A binder at this site on an anti-sigma factor antagonist from Eubacteriales faces mixed chemistry: exposed hydrocarbon lies among charged side chains and backbone groups that are costly to strip of water. Our candidate is an antibody Fv. All structures and binding effects here are computed predictions, not experimental findings.

Target: MRYCHVRNRCLVIRLPGEIDHCQAEAIREECEIMFMKAIIQDVIFDFTAVNFMDSSGIGLILGRLRQVSPIGGNVYLFGGSPSMRKMWEMSGILGKVTVLDTVEEMKEVYE

Starting Fv: VH: QVQLQQSGAELVRPGTSVKVSCKASGYTFTLQYDEWIKQRPGQGLEWIGVIITGTGVTNYNEKFRVKATLTADKSSSTAYMQLSSLTSDDSAVYFCARIQQNYWGQGTLVTVSA VL: DIVMTQAAPSVPVTPGESVSISCRSSKSLSRFKDDYLLFWFLQRPGQSPQVLIYRGSNRASGVPDRFSGSGSGTAFTLRISRVEAEDVGVYYCMQNLQDTNTFGSGTRLEIK

Predicted starting complex, target first:
Amino acid sequence: MRYCHVRNRCLVIRLPGEIDHCQAEAIREECEIMFMKAIIQDVIFDFTAVNFMDSSGIGLILGRLRQVSPIGGNVYLFGGSPSMRKMWEMSGILGKVTVLDTVEEMKEVYE
Amino acid sequence: QVQLQQSGAELVRPGTSVKVSCKASGYTFTLQYDEWIKQRPGQGLEWIGVIITGTGVTNYNEKFRVKATLTADKSSSTAYMQLSSLTSDDSAVYFCARIQQNYWGQGTLVTVSA
Amino acid sequence: DIVMTQAAPSVPVTPGESVSISCRSSKSLSRFKDDYLLFWFLQRPGQSPQVLIYRGSNRASGVPDRFSGSGSGTAFTLRISRVEAEDVGVYYCMQNLQDTNTFGSGTRLEIK
């Protein structure tokens, strides 16, 4: 998989530098395949490489929330520039996700 | 929304094998996995393992890695567990389940008797 | 593998009173901070197990609020307030932090 990897029932999505509608659709398709092929309890979005994201990136996060919330799963956002974090805040998702600030925190979730 | 229906009780002799089935209905079987749990009379629950039905990937409790073999038939929405080299210790009720989604089969009694 | 211990094989209770059932793990069950991958199940006589509590403290659909889960690290408690006759059965804890699942030995609730 180009974006998606599963470890310890945690789906890690390594986001590319730019996320537009085309990239968001490609990532969504990989996620759907992974949910059919593995048991996934929690999801991590790795924003460390992201320079730009339009609203379709928020749609990716909300889609994964809908997939894991019925079993009590969580969505985590790791990294992210100040502008990304502002976008998260403005979209209203911060009450629904957990932000991971350090590599140590990220490793704690999936290792 | 999902119902798991298991095959009926089995009475078998030591040293033989038995195959228990678990058929899913009310949900697309292209999703995902089936877990198996053992419960001997008057005893607790033991997790045997899981099969990811779309890929055939299995993961077993080490205690059961030789005893149990998990398979699935995607076309019939049915998962199977085969128990080999049966002994009296294998006499138990066996459940299939999707634990995280709280779907459970009704249990299959296997009795190993000389 | 992570070992799950329920030290009490049975717990008696008078109807209408409260009871606590304990469970310990050999390793922390934290996914992250206060998010523990610990389930509680009830198996009533002659029935399949059912989930009561998932991820430490979340009640499954249809479970009354007199059932609550708590705990942290390696020590967990299921509390049942105002116990009713329908609560009779065996209660199991289970971890699903790793790729394998492990049940505790079970605690039988006995009405006095």

Binder residues carry VH or VL and are numbered sequentially along each chain; unprefixed residues are the target's. Each mutant is made from, and compared with, the best design so far, the incumbent.

## VL 54 and 101

VL Y54 lies against I71 and G72, and VL N101 hydrogen-bonds to R9. What happens to binding with VL Y54->S + VL N101->H?

It is predicted to deteriorate. Serine makes no lasting contact and histidine only grazes R9; either loss could be responsible.

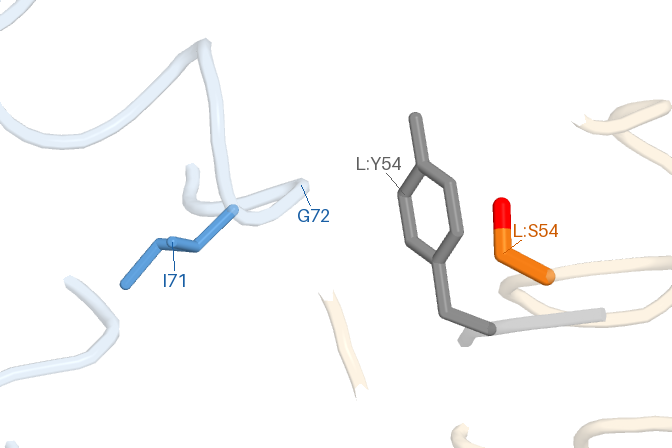
VL Y54->S beside I71 and G72, with the old side chain gray, the new orange and the target blue. Here and below, any dashes link polar atoms that lie close in one sampled model; the text counts only contacts that most of the models share.

## VL 98

VL Q98 only brushes R9. Is VL Q98->G affinity-enhancing, affinity-reducing or neutral?

Strongly affinity-reducing, by prediction. No reliable binding pose emerges. So faint a contact hardly explains this, though glycine may loosen CDR-L3.

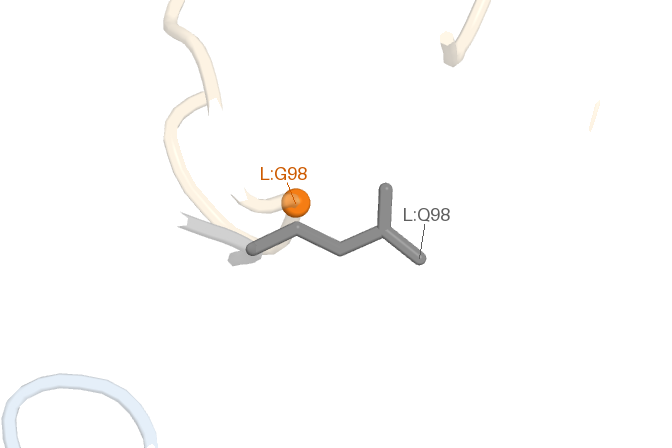
VL Q98->G, with no target residue near enough to draw.

## VH 100 and VL 97

VH Q100 hydrogen-bonds to Q41 and touches I71, while VL L97 grazes N8. Is VH Q100->P + VL L97->Y an upgrade?

Yes, a predicted upgrade, and both mutations carry forward. Proline keeps the I71 contact, tyrosine rests on N8, and VL N96 gains a hydrogen bond to Q41. A stiffer CDR-H3 or fuller packing could be responsible.

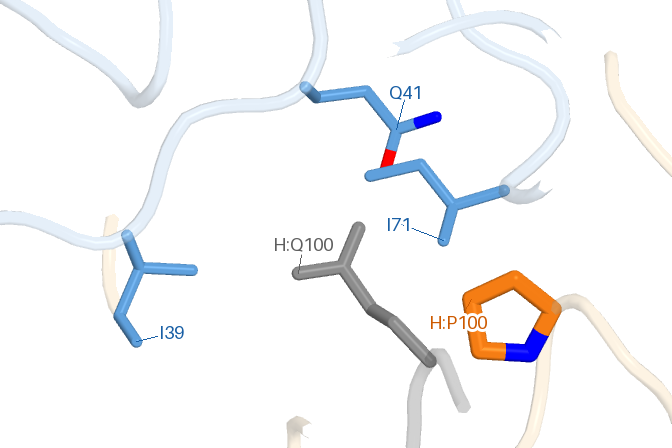
VH Q100->P with I39, Q41 and I71.

## VL 32 and 55

VL F32 nestles against Y76, T98, L100 and E105. VL R55 pairs with D42 and hydrogen-bonds to the G72 backbone. How does VL F32->Y + VL R55->Y change stickiness?

The modelled binder is far less sticky, with no dependable pose. Burying a hydroxyl, losing a salt bridge, or both may be the cause.

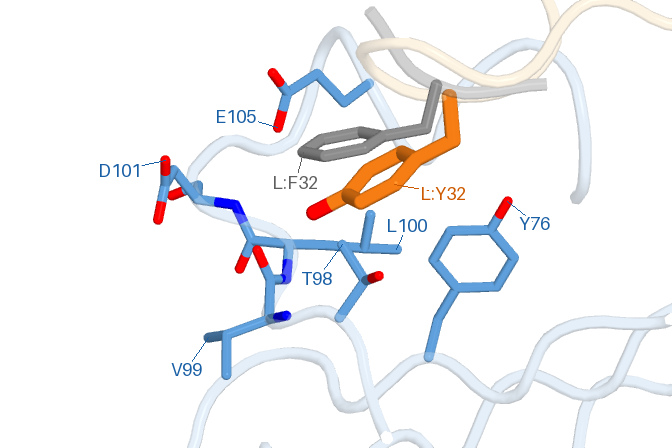
VL F32->Y laid onto the earlier pose, near Y76, T98, L100 and E105.

## Leucine at VL 31

VL R31 forms a salt bridge with D42, hydrogen-bonds to the N8 backbone and touches Y76. Does VL R31->L give the target a stronger partner?

No, a much weaker one is predicted, and it cannot be placed with confidence. The likely reason is that leucine replaces neither polar interaction.

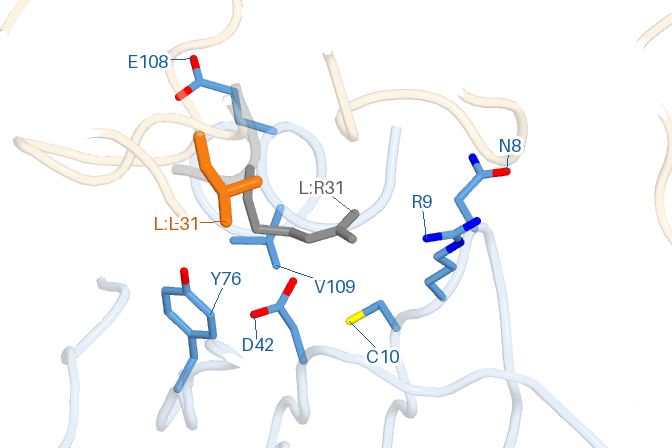
VL R31->L among N8, D42, Y76 and V109.

## VL 99 and 101

The VL D99 backbone and VL N101 both hydrogen-bond to R9. Would you expect VL D99->Y + VL N101->R to help engagement?

No, it is expected to hinder engagement severely, leaving the pose uncertain. Removing an acid and adding a cation near R9 plausibly creates repulsion, although bulk could also matter.

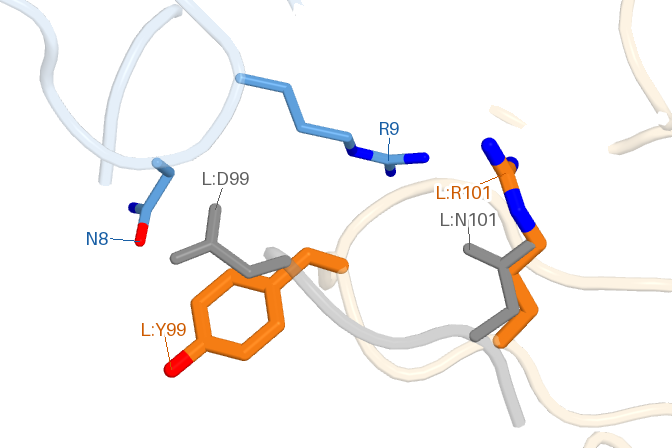
VL D99->Y + VL N101->R beside N8 and R9.

## VL 37

VL L37 scarcely reaches D42. What happens to binding with VL L37->K?

Predicted binding improves, making this the incumbent. Lysine lies along Q41 and forms a salt bridge with D42, while VL R55 gives up its bonds to D42 and G72. This position may offer a better approach to the acid.

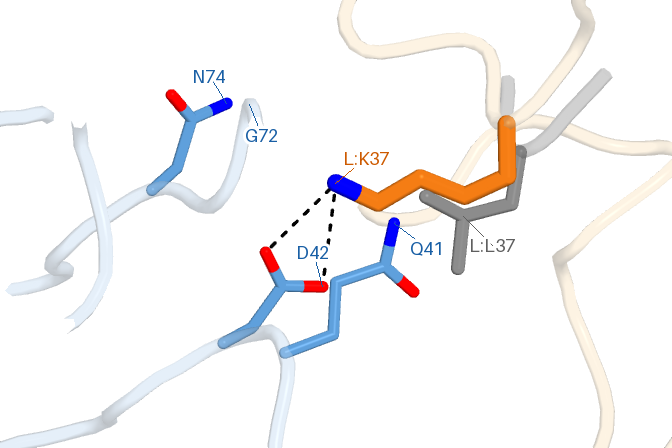
VL L37->K with Q41, D42, G72 and N74.

## Leucine at VH 100

VH P100 rests on I71. Does VH P100->L enhance affinity, reduce it or leave it alone?

It reduces computed affinity. Leucine still touches I71, so the contacts offer no explanation; proline's restraint on the loop may be what counts.

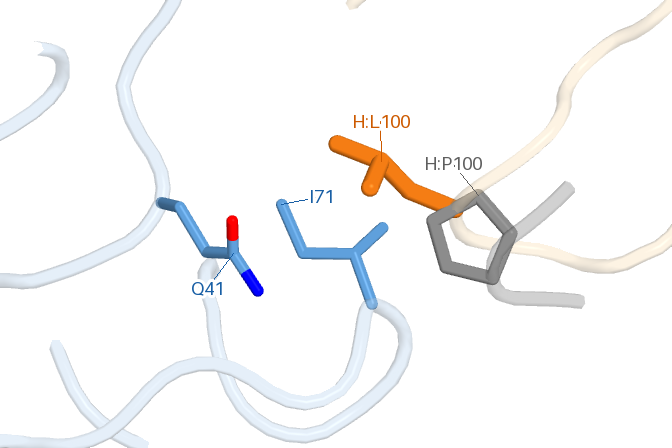
VH P100->L beside Q41 and I71.

## VL 35

VL D35 hydrogen-bonds to N74 and Y76 but sits near the like-charged D42. Is VL D35->W an upgrade?

No, a large predicted downgrade. Tryptophan leans on N74 without either hydrogen bond, and VL F32 loses touch with Y76. A compact polar fit apparently outweighs relief from repulsion.

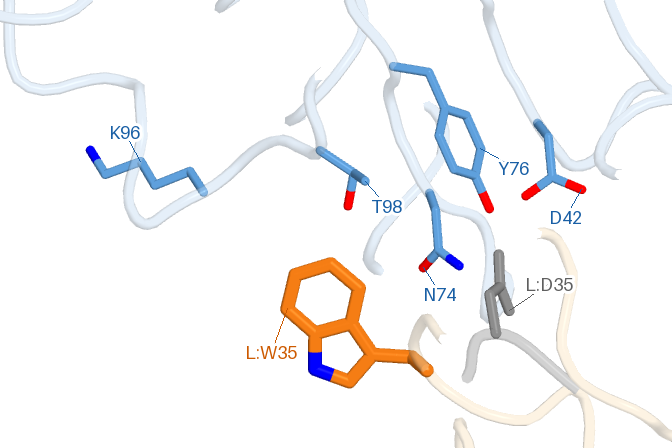
VL D35->W near D42, N74 and Y76.

## VH 55

VH T55 touches M36 and hydrogen-bonds to its backbone. Does VH T55->L make the binder more or less sticky?

Far less sticky, by prediction. Leucine contacts K37 instead and has no hydroxyl to offer the backbone, probably removing an anchor.

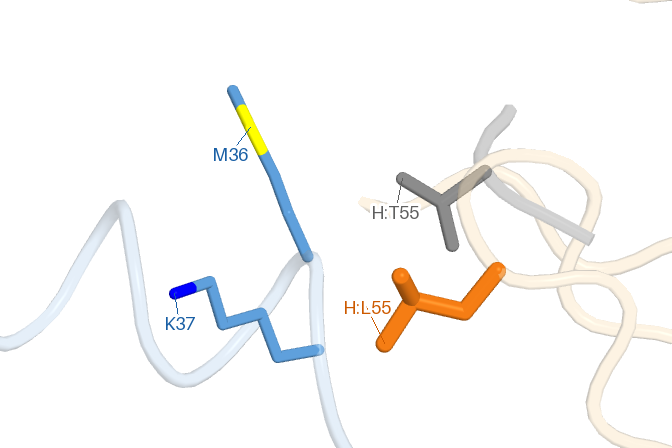
VH T55->L with M36 and K37.

## Tyrosine at VL 31

VL R31 still engages N8, D42 and Y76. Does VL R31->Y make a stronger partner than the incumbent?

No, the computed partner is far weaker, with no settled pose. Tyrosine fares like leucine despite its hydroxyl, suggesting that arginine's charge and reach matter even with VL K37 also beside D42.

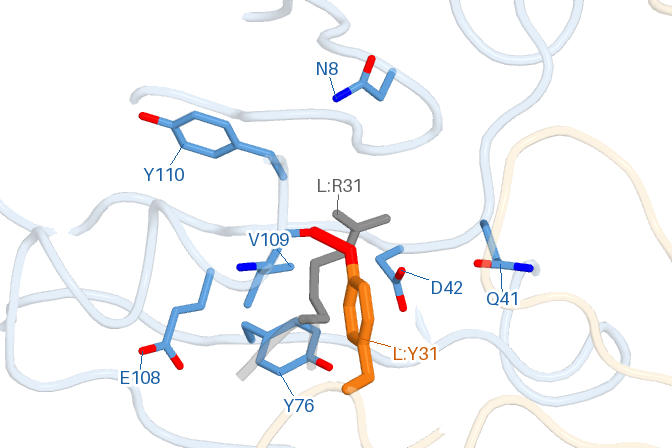
VL R31->Y among N8, Q41, D42 and Y76.

## VL 27

VL K27 forms a salt bridge with E108. Would you expect VL K27->Y to help engagement?

No, modelled engagement seems unaffected, and the incumbent stays. Tyrosine hydrogen-bonds to E108 while VL K33 gains a salt bridge with E105, perhaps an even trade.

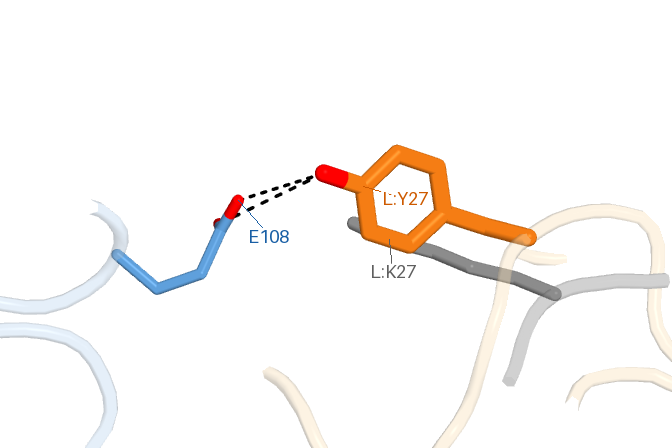
VL K27->Y beside E108.

## VH 54 and 55

VH G54 has no persistent contact, while VH T55 holds the M36 backbone. What happens to binding with VH G54->H + VH T55->I?

It is predicted to deteriorate sharply. Histidine finds no steady partner, and isoleucine touches M36 without the hydrogen bond. This again points to the hydroxyl, although replacing glycine may also strain the loop.

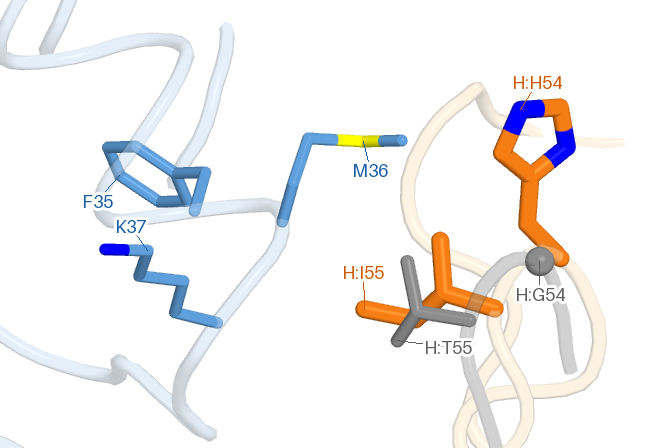
VH G54->H + VH T55->I near F35, M36 and K37.

## VH 99

VH I99 makes no stable target contact. How would you classify the effect of VH I99->R on affinity?

As affinity-enhancing, by prediction, and it is kept. Arginine reaches I71 and the pose shifts, bringing VH I52 onto M36 and VH P100 onto P70 while some other VH contacts lapse. It forms no salt bridge with the target, so reach and repacking may explain the gain.

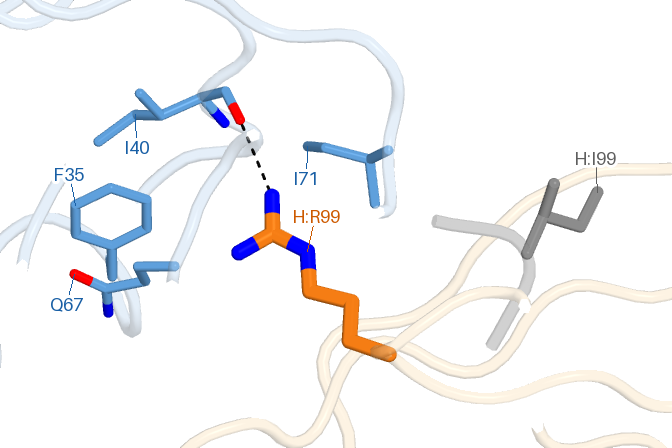
VH I99->R near F35, I40, Q67 and I71, with the old binder laid onto the new pose.

## VL 97

VL Y97 hydrogen-bonds to R9 through its own backbone. Is VL Y97->A an upgrade?

No, more of a predicted sidegrade, so tyrosine stays. Alanine only skims R9, suggesting that neither the ring nor that bond contributes much in this pose.

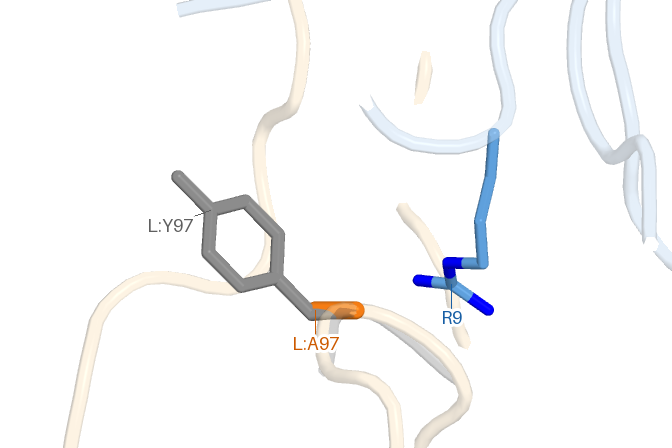
VL Y97->A beside R9.

## What the target wants

The best design carries VH I99->R + VH Q100->P + VL L37->K + VL L97->Y and is predicted to bind far better than the start.

Final Fv: VH: QVQLQQSGAELVRPGTSVKVSCKASGYTFTLQYDEWIKQRPGQGLEWIGVIITGTGVTNYNEKFRVKATLTADKSSSTAYMQLSSLTSDDSAVYFCARRPQNYWGQGTLVTVSA VL: DIVMTQAAPSVPVTPGESVSISCRSSKSLSRFKDDYKLFWFLQRPGQSPQVLIYRGSNRASGVPDRFSGSGSGTAFTLRISRVEAEDVGVYYCMQNYQDTNTFGSGTRLEIK

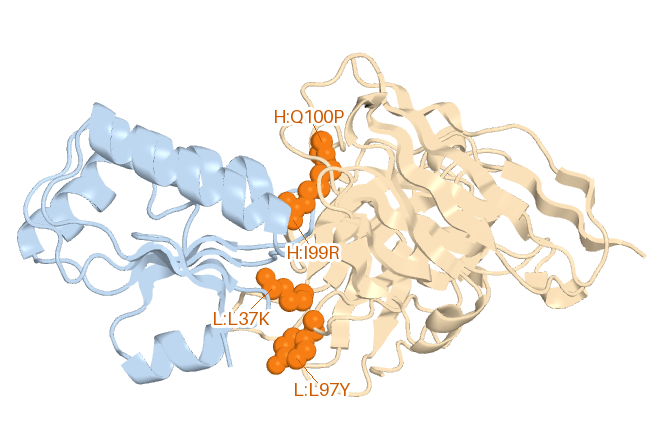
The final complex, target pale blue and binder pale orange, with side chains changed from the start as orange spheres.

The predictions favor long cations around D42, namely VL R31 and VL K37, and compact hydrogen-bonding side chains at VL 35, facing Y76, and VH 55, facing the M36 backbone. At P70 and I71 they favor the reach of VH R99 beside the rigid VH P100. Packing completes the modelled interface: VH Y33, VH V50, VH I52 and VH V57 surround I39, while VL F32 covers the patch around Y76 and L100. VL 27 and VL 97 appear more tolerant.

The predictions disfavor uncharged replacements at VL 31, larger hydrophobic groups at VL 35 or VH 55, and glycine at VL 98. Paired mutations also argue, less specifically, against disturbing VL F32, VL Y54 and VL R55, or crowding R9 with bulk and positive charge.